The target was the bacterial small ribosomal subunit protein bS20.

Target sequence: MPLHGSAAKRHRQSEKRRLRNKMVKTRVRSSTRRFLEFVDEKAGEEAQNQYREVSSLLDRAVSKGVLHKNTAARKKRRLHKMLVSLR

Starting nanobody, numbered sequentially along the chain: EVQLVESGGGLVQPGGSLRLSCTASGMDFYLRAMGWYRQAPGNQRELAATISRSGSTKYADSVKGRFTISRDKNTVYLQMNSLKPEDTAVYYCHLKAVPDDGEESDYWGQGTQVTVSS

The two are predicted to dock like this:
């Protein structure tokens, strides 16, 4: 479908947003996996630092409209429970 | 969806050996532990052996020294030596994992029959 003028601009902006959303979700996944690795290694300080990073990424994902706030809050609670049980 | 594919069961004489295997596939998740539970007729399902992501193992007292659990990535193996009639049971592969957007959950295979009889 050929795109011209404002229709072409809207298409390019939609594609940029789609790619950014995928990158945000991928970063959350990778950071969460790293957190779980630290938990399983019983690396408490590293796990706590990684939890802060995952929490920050979740907050940014909500701000960008990639995740709903309730989804992010539930994930934070689940990960925090694992962190606390590590002590 | 998580799929657990079990193999290696069967009929064996007392003193014999079997090797069970189970491969987890189907989606991305963080694997925390894999293992085997077993259920004899009339009994509750009981732990036989588990292995954590770090390689730590745990065995039921009834199988210590005879069974060896090991893991290679998403595949878990149970080497069963010196089998006794009381080891007769359905053996269920067990997976403890955390999906990307979910809580830690337990996943179960369909079970494989192990029968130890003369």
């Amino acid at each position: 479908m050929p795109l011209h003028g404002s229709a072409a601009k809207r298409h390019r902006q939609s594609e940029k947003r789609r790619l950014r959303n995928k990158m945000v979700k991928t970063r959350v996944r990778s950071s969460t996996r790293r957190f779980l690795e630290f938990v399983d290694e019983k690396a408490g300080e590293e796990a706590q630092n990684q939890y802060r990073e995952v929490s920050s990424l979740l907050d940014r994902a909500v701000s960008k409209g990639v995740l709903h706030k309730n989804t992010a809050a539930r994930k934070k609670r689940r990960l925090h429970k694992m962190l606390v049980s590590l002590r | 969806e998580v799929q657990l594919v079990e193999s290696g069961g069967g009929l064996v004489q007392p003193g014999g050996s079997l090797r069970l295997s189970c491969t987890a596939s189907g989606m991305d998740f963080y694997l925390r532990a894999m293992g085997w539970y077993r259920q004899a007729p009339g009994n509750q399902r009981e732990l036989a052996a588990t292995i954590s992501r770090s390689g730590s193992t745990k065995y039921a007292d009834s199988v210590k020294g005879r069974f060896t659990i090991s893991r290679d990535k998403n595949t878990v193996y149970l080497q069963m030596n010196s089998l006794k009639p009381e080891d007769t049971a359905v053996y269920y592969c067990h997976l403890k994992a955390v999906p990307d957007d979910g809580e830690e959950s337990d996943y179960w295979g369909q079970g494989t029959q192990v029968t130890v009889s003369s």

Nothing was measured in the lab: every structure and every effect described here was a computed prediction.

The first candidate carried D100Y and G102Y in the binder's CDR3. D100 had packed against the target's R29 and formed a salt bridge with it, while G102 only grazed the target's R78. When it came to this pair, predicted binding got worse, and the starting design remained the parent. No reliable pose emerged. Two large rings may have been too much for a loop that had held a short acid and a flexible glycine.

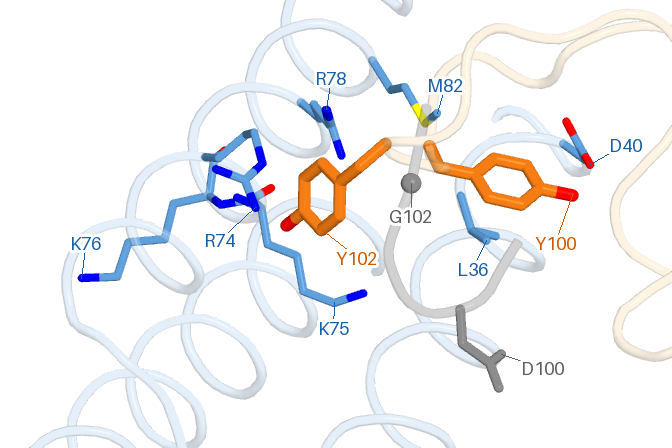
D100Y and G102Y laid onto the parent's pose near target K75 and R78, with old side chains in gray, new ones in orange and target residues in blue. Each close-up shows one of several predicted models, with close polar atoms joined by dashes; the text goes by what most predictions agree on, which may be fewer bonds.

D100G and G102A changed the same two positions, facing target R29 and R78. Engineered into the parent, they roughly preserved predicted binding and were not kept. G100 just brushed R29, and A102 just brushed target K75. Elsewhere, binder D28 gained a salt bridge with target R33, and binder D101 a backbone hydrogen bond to K75, perhaps offsetting the lost charge pair.

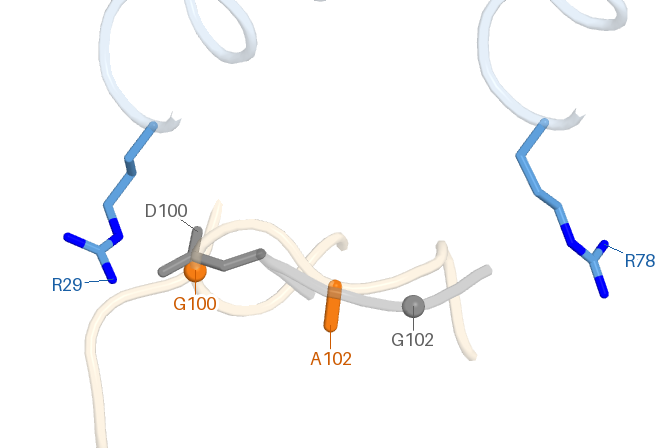
D100G and G102A with target R29 and R78.

Next came Y30K in CDR1 and D101K in CDR3. Y30 had lain against target R33, L36, E37 and D40, hydrogen bonding to D40 and to the backbone of L36 and E37, whereas D101 had no stable contact. The predicted effect was weaker binding, and the parent stood. The complex could not be modelled confidently. Lysine might seem suited to the nearby acids, but it probably could not replace the ring's broad contact with the helix.

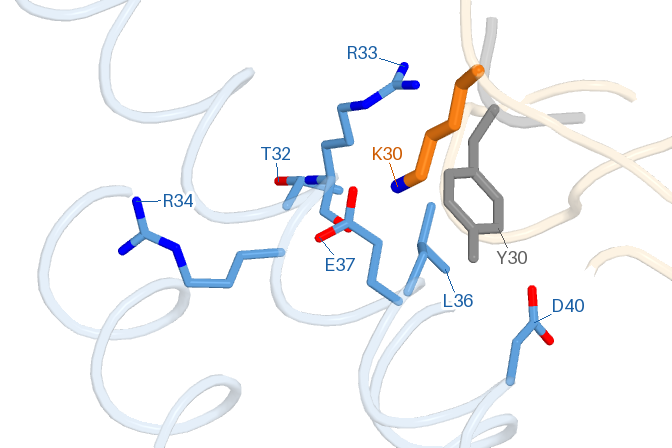
Y30K laid onto the parent's pose beside target R33, L36, E37 and D40.

Y30F removed the hydroxyl from that hydrogen-bonding tyrosine, and D100S removed the acid paired with target R29. With these mutations, predicted binding got worse, and both were dropped. No dependable pose was found. Since a candidate with glycine at 100 had held its ground, suspicion fell on the missing hydroxyl, though it was not tested alone.

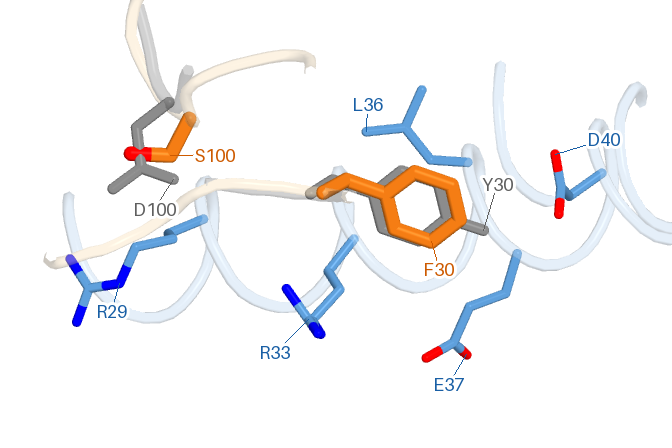
Y30F and D100S with target R29, R33, L36, E37 and D40.

Y30I and V98L, the latter in CDR3, altered two binder residues that both rested on target L36. Built into the parent, they loosened predicted binding and were discarded. The placement was uncertain. Both new side chains were hydrophobic, so hydrophobicity alone seemed insufficient around L36, where shape and hydrogen bonding may also have mattered.

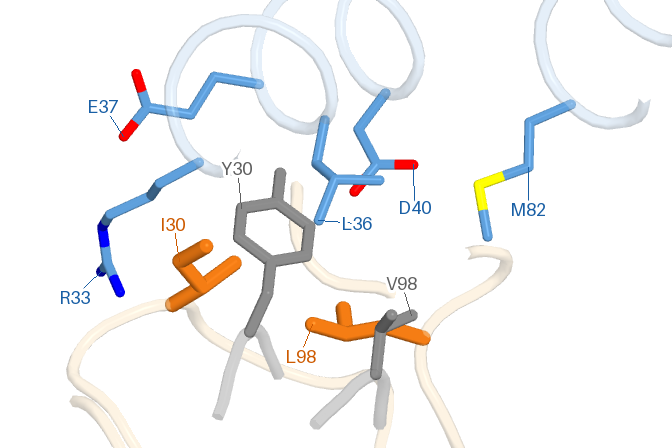
Y30I and V98L laid onto the parent's pose near target L36, D40 and M82.

Y30N exchanged the ring on the target's R33 to D40 stretch for a small amide, and D101P put proline at a position without a steady partner. The expected effect was weaker binding, so the parent stayed. There was no credible pose to inspect. Asparagine can hydrogen bond but lacks tyrosine's reach, and proline may have constrained CDR3 unhelpfully.

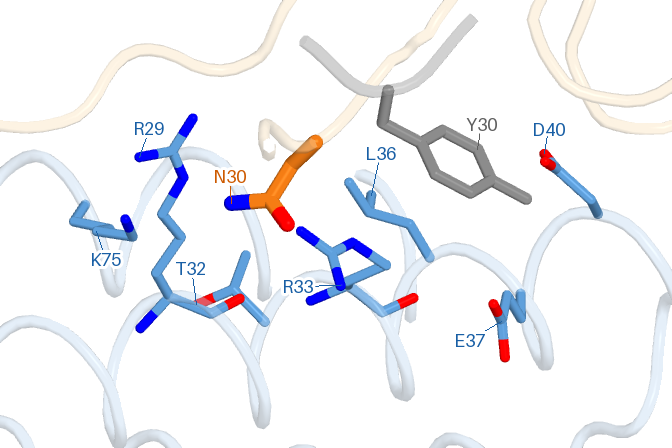
Y30N with target residues including R33, L36, E37 and D40.

Y30R again replaced the tyrosine bonded to target D40, this time alongside D101N at the unengaged CDR3 aspartate. Here predicted binding got worse, and neither was retained. The binder found no well-defined position. Arginine offered length and hydrogen bond donors, but its charge would have sat close to target R33.

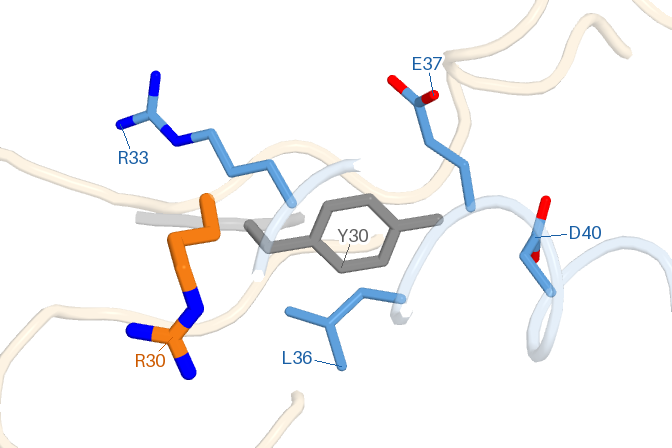
Y30R with target R33, L36, E37 and D40.

V98Y and E103Y changed the CDR3 valine on target L36 and the glutamate that packed and paired with target R78. Introduced into the parent, they loosened predicted binding and were set aside. With no trustworthy pose, crowding by the two rings was only a guess.

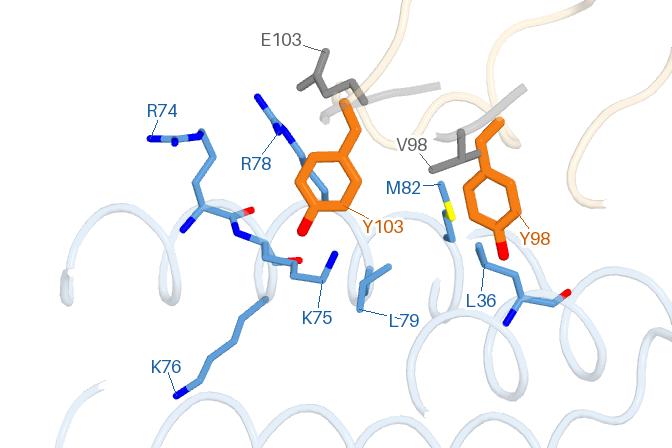
V98Y and E103Y laid onto the parent's pose near target L36, R78 and M82.

D28E lengthened a CDR1 acid that had grazed target R29, while Y30V shortened the residue spanning R33 to D40. The computed effect was binding neither stronger nor weaker, and the parent was unchanged. The pose shifted, however. E28 packed on R29, and V30 settled against target R29, T32, R33 and L36. In CDR3, V98 left L36, P99 and G102 made backbone hydrogen bonds to target K75, and E103 paired with target R74. This different arrangement apparently compensated for the tyrosine.

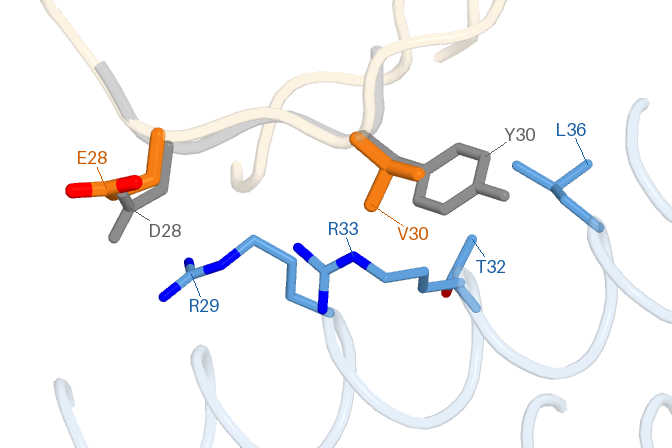
Y30V and D28E with target R29, T32, R33 and L36, the old binder laid onto the new pose.

The next candidate combined L31I, at a CDR1 position with no stable target contact, and E103R, which reversed the charge paired with target R78. With this pair, predicted binding got far better, and the candidate became the parent. I31 still made no steady contact. R103 packed on R78 despite their like charges, and binder D101 gained a salt bridge and a backbone hydrogen bond to R78. Handing R78 to D101 may have seated the loop better, although an internal effect of I31 could not be excluded.

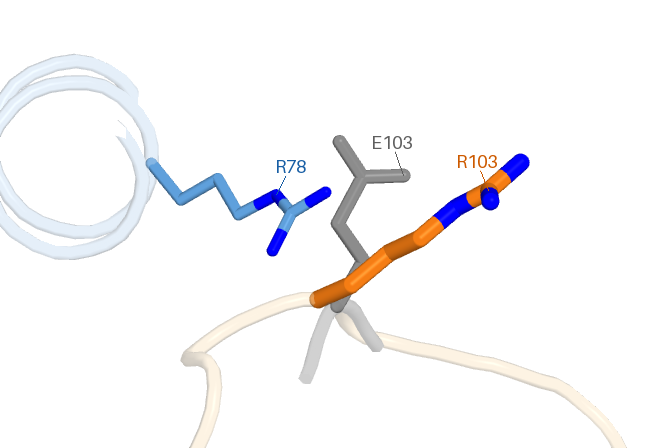
E103R with target R78.

R32I removed the CDR1 salt bridge to target D40, and G102Y enlarged a glycine lightly touching target R78 and L79. Engineered into the new parent, they loosened predicted binding greatly and were dropped. No convincing pose remained. Losing the charge pair could have been responsible, as could bulk at 102, where tyrosine had now twice accompanied a decline.

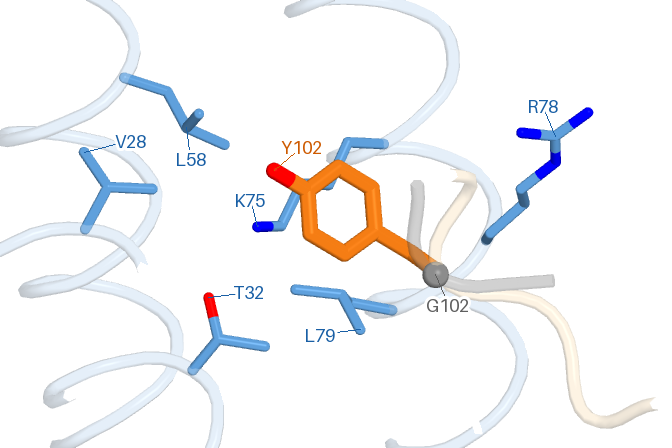
G102Y laid onto the parent's pose near target K75, R78 and L79.

D28I replaced an aspartate that in this parent packed and paired with target R29, and G102A added a methyl group beside target R78 and L79. The predicted effect was stronger binding, and both were carried forward. I28 made no lasting contact, but its binder neighbour F29 now packed on target R29, T32 and R33, while A102 packed on R78 and L79. The added packing plausibly outweighed the salt bridge. G102A had earlier appeared in a neutral pair, so its benefit, if any, may have depended on context.

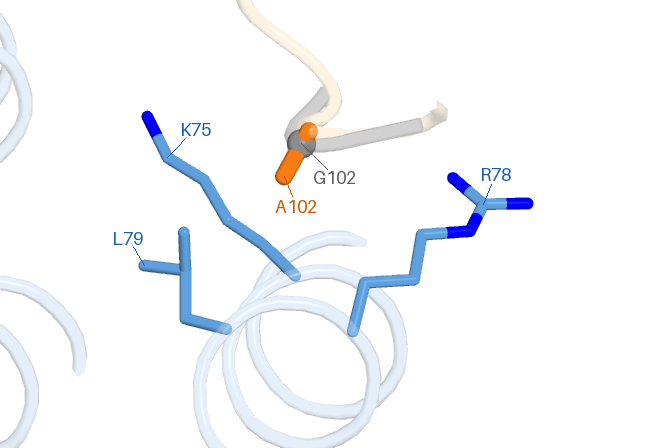
G102A with target K75, R78 and L79.

Y30E and R32K changed both CDR1 residues that held target D40, one by hydrogen bond and one by salt bridge. For this combination, predicted binding got far worse, and the parent stood. The pose was unresolved. Glutamate would have brought negative charge toward target E37 and D40, and lysine may not have reproduced arginine's geometry.

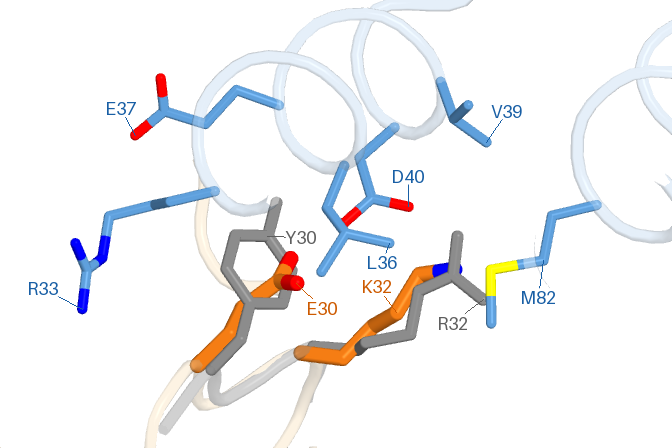
Y30E and R32K laid onto the parent's pose near target L36, E37 and D40.

S54R changed a CDR2 serine with no steady contact. With it, D100E lengthened the acid that packed and paired with target R29 and by now made a backbone hydrogen bond to target K75. Placed in the parent, they tightened predicted binding, giving a new parent. R54 packed against target E41, and E100 kept all of the aspartate's interactions. Binder R32 added packing on D40, and binder E104 took over from V98 on target M82. Extending the interface along the acidic patch was a plausible explanation, but the two mutations were not separated.

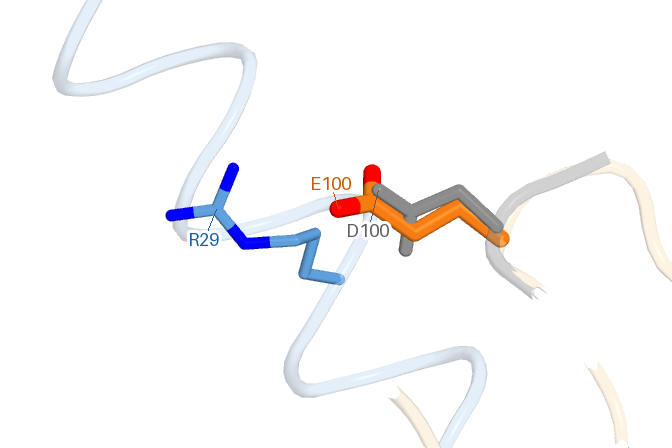
D100E with target R29.

D101E and R103S both concerned target R78, which D101 held by a salt bridge and a backbone hydrogen bond and against which R103 packed. The expected effect was weaker binding, so neither was kept. E101 retained the hydrogen bond but lost the salt bridge, and S103 still packed on R78. Binder F29 gained target L36 and V98 regained M82, while R32 lost its packing on D40. Removing the like charge brought no net benefit, perhaps because the longer acid no longer paired with R78.

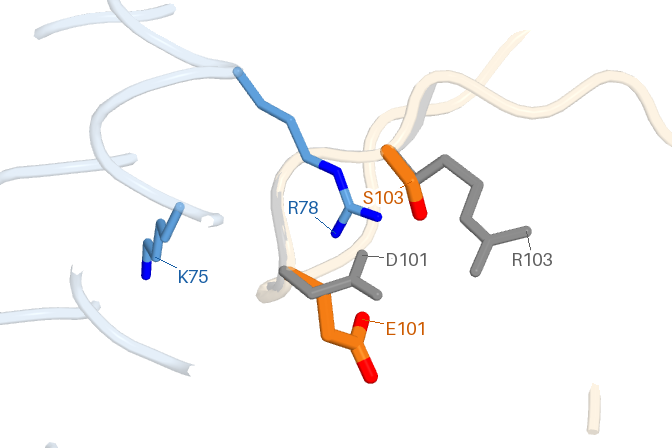
D101E and R103S with target K75 and R78.

Y30L and D101S replaced the tyrosine on the target's R33 to D40 stretch and the aspartate paired with R78. With these two, predicted binding got far worse, and the parent stayed. L30 touched only L36, and S101 kept only the backbone hydrogen bond. Binder R32, E100 and E104 lost their packing on target D40, R29 and M82, respectively. Binder F29 picked up L36, and binder R53 packed on E37 and paired with D40, but this apparently could not offset the contacts lost from both loops.

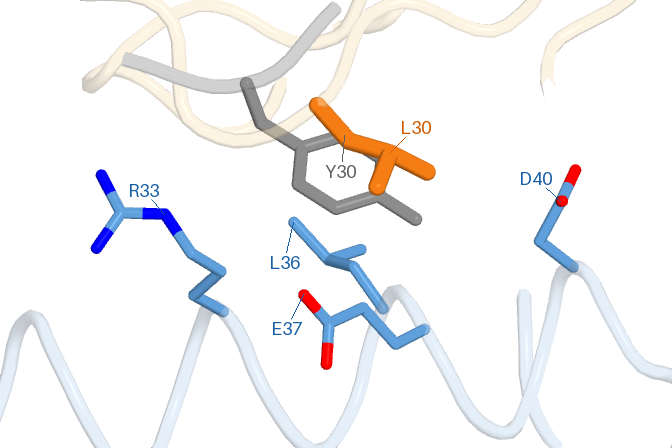
Y30L with target R33, L36, E37 and D40.

Y30I and R32N replaced the hydrogen-bonding tyrosine and the arginine that packed and paired with target D40. Engineered into the parent, they loosened predicted binding sharply and were discarded. No reliable pose was obtained, probably because D40 had lost both partners at once.

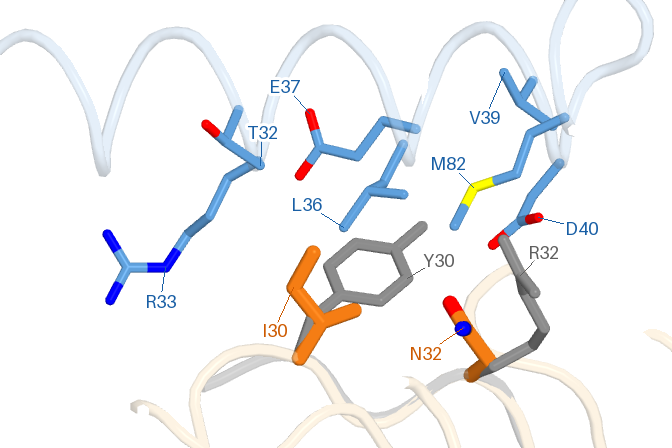
Y30I and R32N laid onto the parent's pose near target R33, L36, E37 and D40.

The best design overall was therefore the parent carrying D28I, L31I, S54R, D100E, G102A and E103R. Its interface was modelled confidently, and it was predicted to bind far better than the start.

Final sequence: EVQLVESGGGLVQPGGSLRLSCTASGMIFYIRAMGWYRQAPGNQRELAATISRRGSTKYADSVKGRFTISRDKNTVYLQMNSLKPEDTAVYYCHLKAVPEDARESDYWGQGTQVTVSS

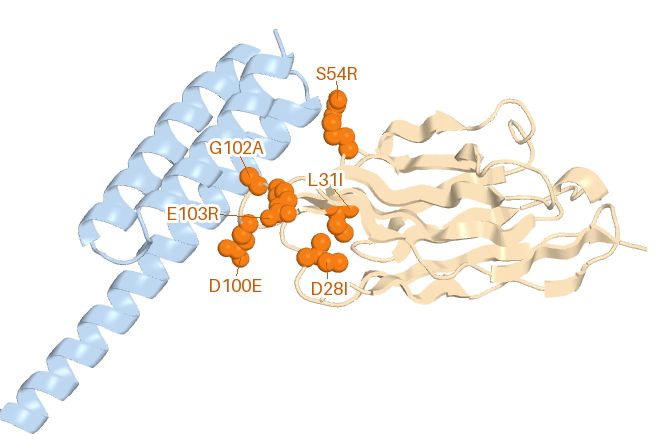
The whole final complex, with the target pale blue, the binder pale orange and the side chains that differ from the start as orange spheres.

Taken together, the predictions favored a binder that gripped two helical stretches of bS20, though paired mutations left each residue's share uncertain. Along target R29 to E41, they favored aromatic packing from binder F29 and a tyrosine at 30, supplying both a ring and a hydroxyl, with a compact V98 on target L36. The target's acids suited arginines: R32 paired with D40, R53 paired with E37, and R54 lay against E41.

For the target's basic residues, the predictions favored glutamate at binder 100 for R29 and aspartate at 101 for R78, with backbone hydrogen bonds from these positions to K75 and R78. A small alanine at 102 fitted against R78 and L79, arginine at 103 packed on R78 despite its charge, and E104 covered M82. The predictions argued against tyrosines at the CDR3 positions tried, against disturbing R32 or the D101 salt bridge, and above all against replacing Y30, which never accompanied a gain and broke even only when the pose shifted.